# Designing a minibinder for a TUDOR domain protein

The target is a hypervirulence associated protein TUDOR domain-containing protein from Bdellovibrionales, possibly just one domain of it.

Target sequence: MKPFKVHDKVQWQWLGRAIVGTVEEVYLESVTRIIKGKSITRHGSPEKPAYLVKSEAGNEALKLHTELQPHKKSKSPFKIFSDE

Starting binder, a helical chain of 94 residues: SNEVKKEIAEMRKYLEKVLKKYKSPKTIVKHMLDYMPDQFDDLMSDEDDEESKRNKRRVYYLYSQLKKMAKNHPLFKNLSDEELDALFNEVLKQ

This is the structural model for those sequences.
Amino acid sequence: MKPFKVHDKVQWQWLGRAIVGTVEEVYLESVTRIIKGKSITRHGSPEKPAYLVKSEAGNEALKLHTELQPHKKSKSPFKIFSDE
Amino acid sequence: SNEVKKEIAEMRKYLEKVLKKYKSPKTIVKHMLDYMPDQFDDLMSDEDDEESKRNKRRVYYLYSQLKKMAKNHPLFKNLSDEELDALFNEVLKQ
Repeated sequence: MKPFKVHDKVQWQWLGRAIVGTVEEVYLESVTRIIKGKSITRHGSPEKPAYLVKSEAGNEALKLHTELQPHKKSKSPFKIFSDE
Repeated sequence: SNEVKKEIAEMRKYLEKVLKKYKSPKTIVKHMLDYMPDQFDDLMSDEDDEESKRNKRRVYYLYSQLKKMAKNHPLFKNLSDEELDALFNEVLKQ
């Protein structure tokens, strides 16, 4: 298993929808962060790291390695909703 | 619970703002679909503990409530449930 690095572009699924973001921190152990005023814990390990990710919308989340995929540029930008 | 009621109230306020600002059904659905992860991604986890399962169920419940609020609005009221679901799925694929 190759962990993601800080600044890697990643994606994850949310209700069947791909969310694109960037790795901000890598944790090889259990981590607790305060996100939106809530204490959020994810149980990272060297075999399944946890990551602080930041979506293109600017929202932070804690994700486990198994929840992330590399984001490849071949996908249409229309996966990212635009304002009209 | 008290937290869920508060979350539904905030969702209603958000939807009212979006419905005032935008006239395109697809644009409105896009904002609704963005709202859910923007507010609740912290509750979604693939961990198998009971709290994670409970939070996932809560997120699905809140999503169903948002869709109900939208369906009751005049802009979507003439769509069947199937047509509304198709619109949501169309925007999800983009």

The target's site consists mostly of strands and loops. It includes nonpolar residues (W12, W14, L15, I19, I40, L64), basic ones (R17, K36, K38, R42, K63), H43 and the acidic E67.

All structures and binding outcomes here come from computer models, and none is measured. Each trial makes one substitution in the binder and compares it with the parent sequence, the best design up to that point.

## Trial 1

Up, down or flat: how does D to M at position 41 affect binding?

Prediction: Up, by a large margin.

In the binder's second helix, D41 hydrogen bonds to target W12 and W14 and forms a salt bridge with K63. M41 gives up that charge pair, nestles against W12, W14, I19 and N59, and makes a backbone hydrogen bond with W14. A flexible, nonpolar side chain probably suits this aromatic patch better than a carboxylate, which is costly to take out of water. M41 joins the parent sequence.

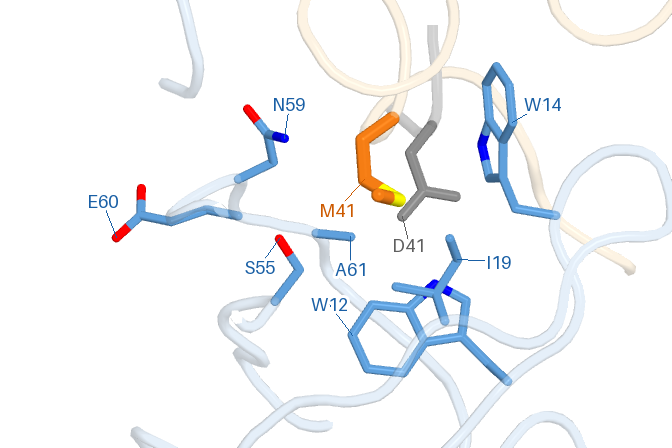
D to M at position 41, with the old side chain in gray, the new one in orange, and target residues including W12, W14, I19 and N59 in blue. The close-ups each come from a single predicted structure, whose polar contacts are dashed; a bond that most other predictions lack is treated as absent in the text.

## Trial 2

What does P to I at position 37 do to the strength of the complex?

Prediction: Strengthens it.

Also in the second helix, P37 touches only target W14 in the parent sequence, whereas I37 reaches W14, R17 and I19. Isoleucine likely covers more of the nonpolar surface, and it supplies the backbone NH that proline lacks, which may steady the helix. I37 is carried forward.

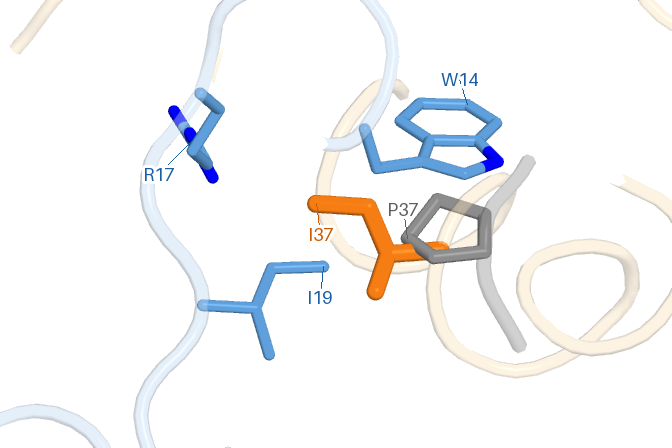
P to I at position 37, with target W14, R17 and I19.

## Trial 3

Is M to E at position 36 a gain, a loss or neutral for binding?

Prediction: Loss.

M36, in the same helix, rests against target W14, while E36 hardly reaches it. A charged group seems a poor replacement for methionine beside this ring. The parent sequence keeps M36.

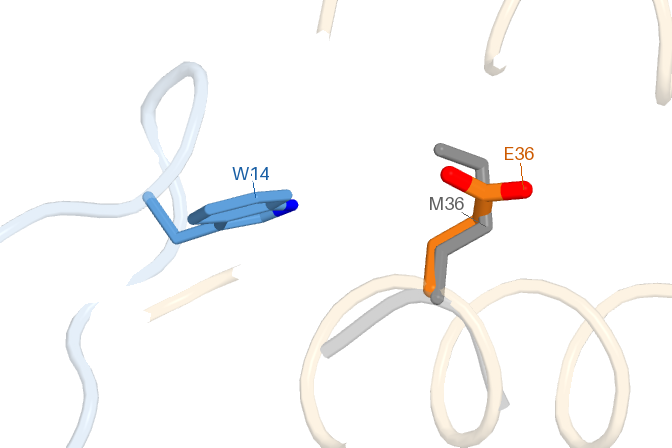
M to E at position 36, with target W14.

## Trial 4

How would E to D at position 47 change the binder's engagement with the target?

Prediction: It strengthens engagement.

Position 47 lies in the loop between the binder's second and third helices. Both acids contact target R42, H43 and L64 and hydrogen bond to H43, but D47 adds a salt bridge with R42. Nearby, binder S45 gains a hydrogen bond to target E67, and binder S52 gains one to R42. The shorter side chain appears to place its charge better and help the loop settle. D47 enters the parent sequence.

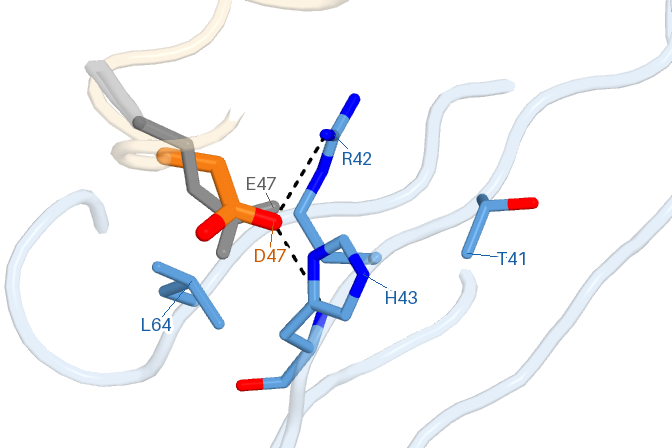
E to D at position 47, with target R42, H43 and L64.

## Trial 5

Would S to M at position 45 be a gain or a loss for binding?

Prediction: A loss.

From the binder's loop, S45 hydrogen bonds to target R42 and E67. M45 instead leans on I40 and R42, and that packing apparently fails to make up for the missing hydroxyl. S45 stays.

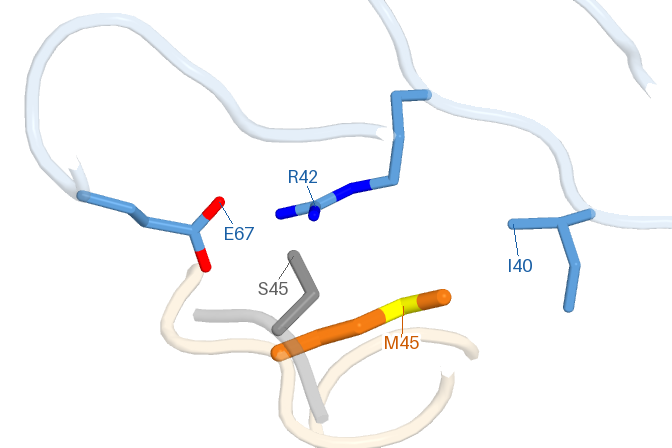
S to M at position 45, with target I40, R42 and E67.

## Trial 6

Does D to E at position 46 move binding up, down or neither?

Prediction: Neither; it stays about flat.

The binder's loop residue D46 touches target E67 and bonds to it through the backbone, with their negative charges close together. E46 keeps the contact and the bond while avoiding that close approach, to no evident benefit. The parent sequence retains D46.

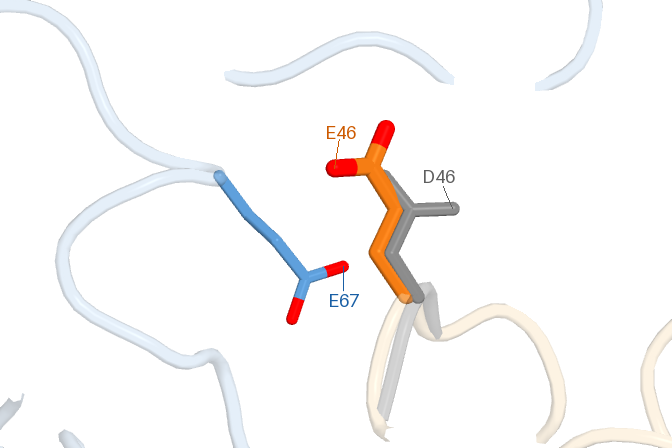
D to E at position 46, with target E67.

## Trial 7

What does Q to N at position 39 do to the strength of the complex?

Prediction: Nothing notable.

Q39, in the binder's second helix, only grazes target K36 and K38. N39 makes a backbone hydrogen bond with K38, but neither side chain seems to contribute much. Q39 remains.

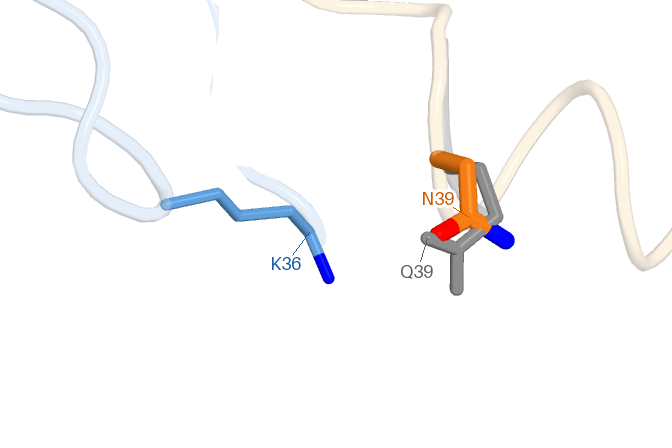
Q to N at position 39, with target K36.

## Trial 8

Gain, loss or neutral: which describes binding after D to L at position 47?

Prediction: A large loss.

L47 touches target R42, L64 and E67, but it cannot reproduce the aspartate's salt bridge with R42 or hydrogen bonds with H43. Binder S45 also loses its bond to R42. The loop probably depends on these polar links, and D47 is kept.

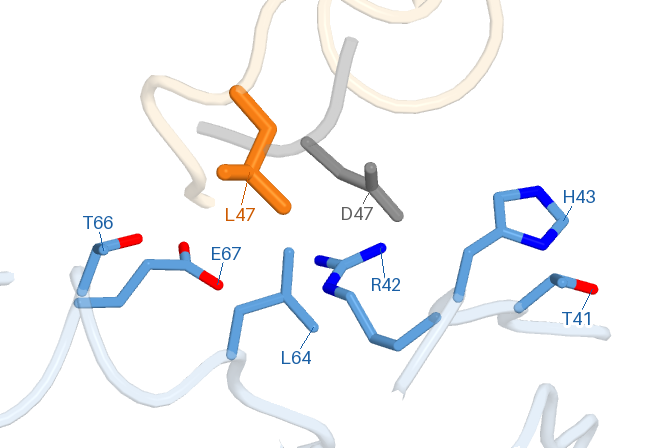
D to L at position 47, with target residues including R42, H43, L64 and E67.

## Trial 9

How would L to V at position 92 change engagement with the target?

Prediction: It weakens engagement.

In the binder's fourth helix, L92 lies against target L15 and makes a backbone hydrogen bond with R17. V92 keeps the bond but touches G16 and R17 in place of L15. Valine may be too short to preserve the contact between leucines. L92 stays.

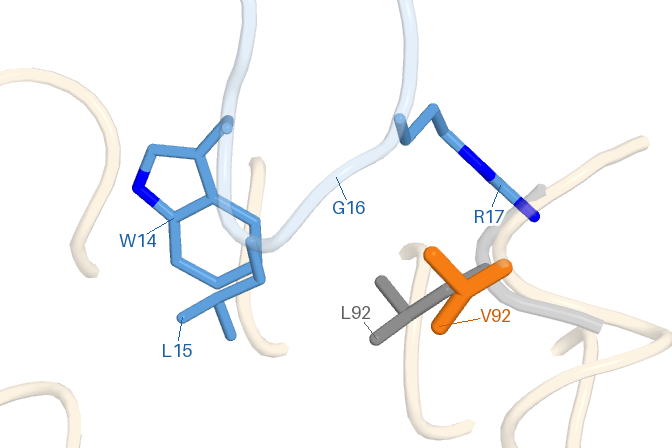
L to V at position 92, with target L15, G16 and R17.

## Trial 10

Would D to M at position 47 be a gain or a loss for binding?

Prediction: A large loss.

M47 still touches target R42 and L64, but the salt bridge and the bonds to H43 disappear, as they do with leucine. Extra flexibility does not help, which suggests that the missing carboxylate is the problem. The parent sequence keeps D47.

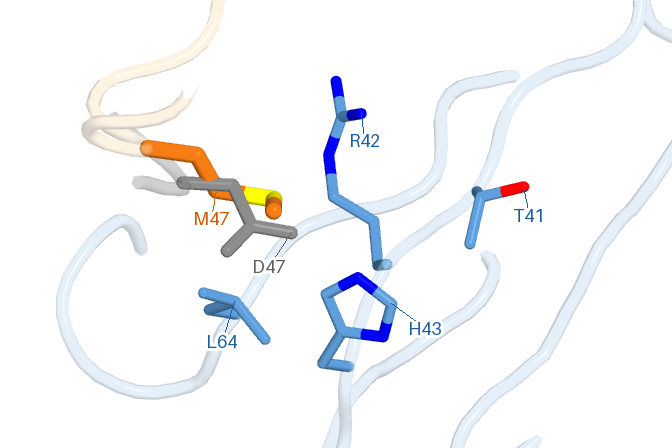
D to M at position 47, with target R42, H43 and L64.

## Trial 11

Up, down or flat: how does S to E at position 52 affect binding?

Prediction: Down, sharply.

S52, in the binder's third helix, hydrogen bonds to target R42. E52 forms a salt bridge with that arginine, but binder D47 loses its own. The longer side chain may disturb a better arrangement around R42. S52 is retained.

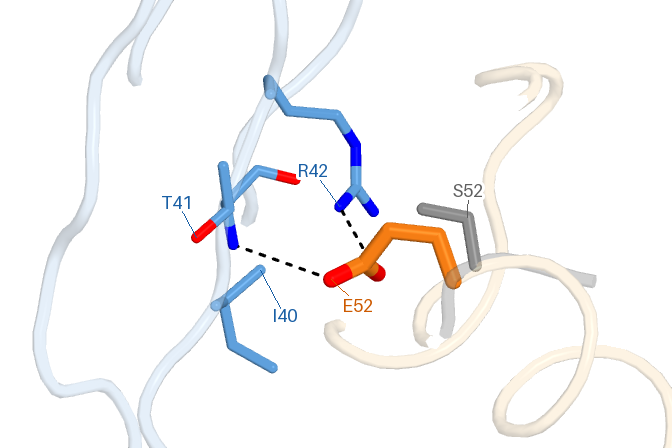
S to E at position 52, with target I40, T41 and R42.

## Trial 12

What does S to Y at position 45 do to the strength of the complex?

Prediction: Weakens it.

Like methionine, Y45 lies against target I40 and R42 without the serine's hydrogen bonds to R42 and E67. Binder D47 also loses its bond to the backbone of target H43. Tyrosine has a hydroxyl, but probably holds it too far out to serve. S45 stays.

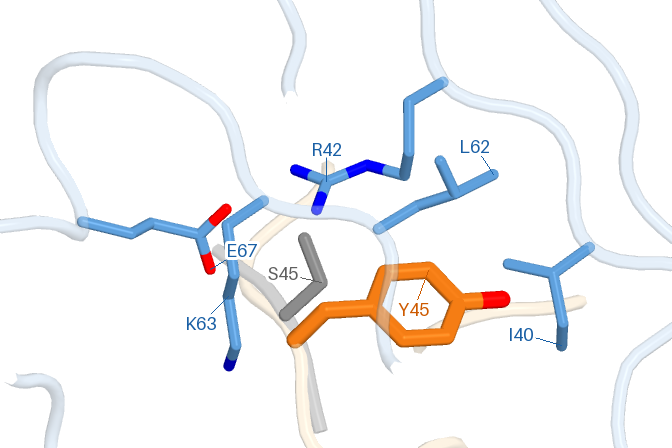
S to Y at position 45, with target residues including I40, R42 and E67.

## Trial 13

Is S to Q at position 52 a gain, a loss or neutral for binding?

Prediction: A large loss.

Q52 hydrogen bonds to target R42, as serine does, and also presses against it. Yet binder D47 again loses its salt bridge, and binder S45 lets go of target E67. Since neutral glutamine and charged glutamate both fare badly, size is the likelier cause. S52 remains.

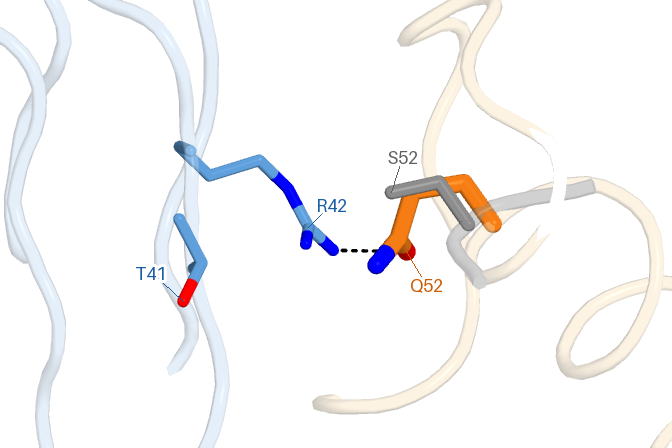
S to Q at position 52, with target T41 and R42.

## Trial 14

How would M to W at position 44 change engagement with the target?

Prediction: It greatly weakens engagement.

M44, in the binder's loop, contacts target W14 and makes a backbone hydrogen bond with K63. W44 keeps both and also reaches L15, but the salt bridge between binder D47 and target R42 breaks. The bulky ring may push the loop out of place. M44 is kept.

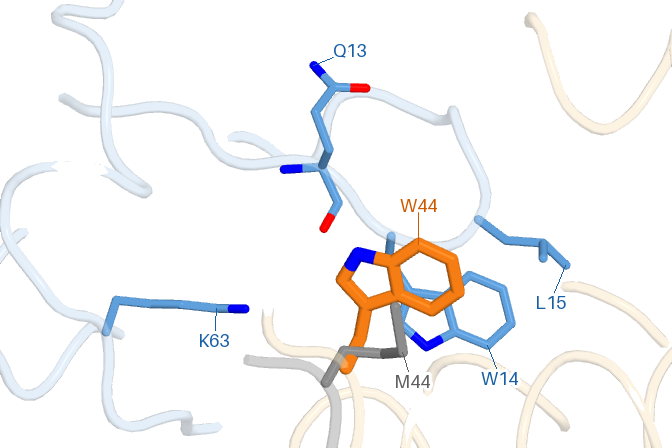
M to W at position 44, with target W14, L15 and K63.

## Trial 15

Would Q to E at position 39 be a gain or a loss for binding?

Prediction: Neither one.

Although target K36 and K38 are nearby, E39 forms no salt bridge. It makes only a backbone hydrogen bond with K38, as asparagine does, so this position seems peripheral. Q39 stays.

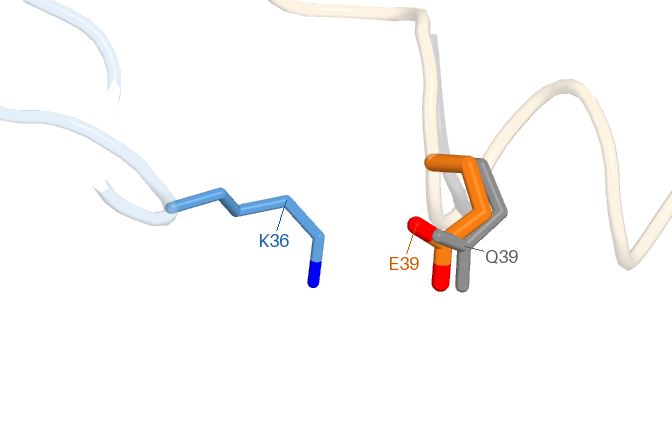
Q to E at position 39, with target K36.

## Trial 16

Up, down or flat: how does D to K at position 46 affect binding?

Prediction: Down, by a large margin.

K46 keeps the aspartate's contact and backbone bond with target E67 but gains no salt bridge, so its own contacts do not explain the result. Binder S45 loses its bond to E67, and binder D47 no longer packs against target R42. A positive charge may unsettle the acidic loop as it faces a largely basic site. D46 is retained.

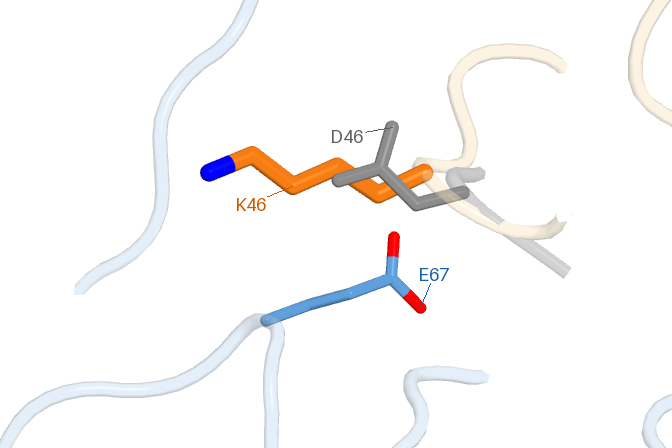
D to K at position 46, with target E67.

## The resulting design

The best design combines D to M at position 41, P to I at position 37 and E to D at position 47. It is predicted to bind far better than the starting sequence, with a confidently modelled interface.

Final sequence: SNEVKKEIAEMRKYLEKVLKKYKSPKTIVKHMLDYMIDQFMDLMSDDDDEESKRNKRRVYYLYSQLKKMAKNHPLFKNLSDEELDALFNEVLKQ

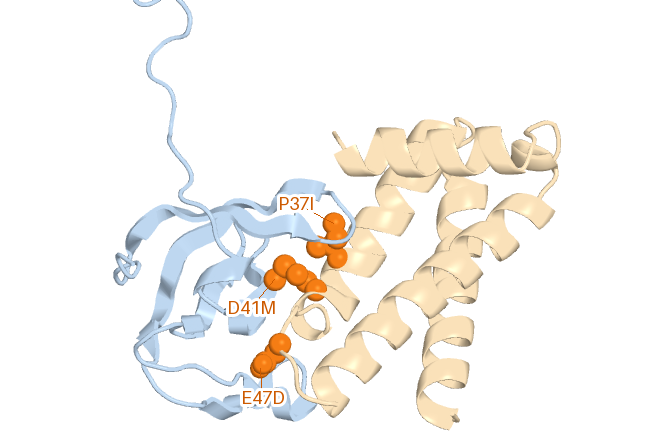
The whole final complex, with the target in pale blue, the binder in pale orange and the substituted side chains as orange spheres.

## What this target wants from a binder

The predictions favor nonpolar side chains around target W14, supplied by binder M36, I37, M41 and M44, with L92 reaching target L15. They disfavor acids at binder positions 36 and 41, tryptophan at 44 and the shorter valine at 92.

Around target R42, H43 and E67, they favor compact polar residues: aspartate at binder position 47 and serines at 45 and 52. Nonpolar residues at 47 and larger ones at 45 or 52 are best avoided. Position 46 accepts either acid but not lysine, while 39 tolerates glutamine, asparagine or glutamate. Throughout this region, a new contact is expected to be a poor trade if it disrupts the polar network around target R42.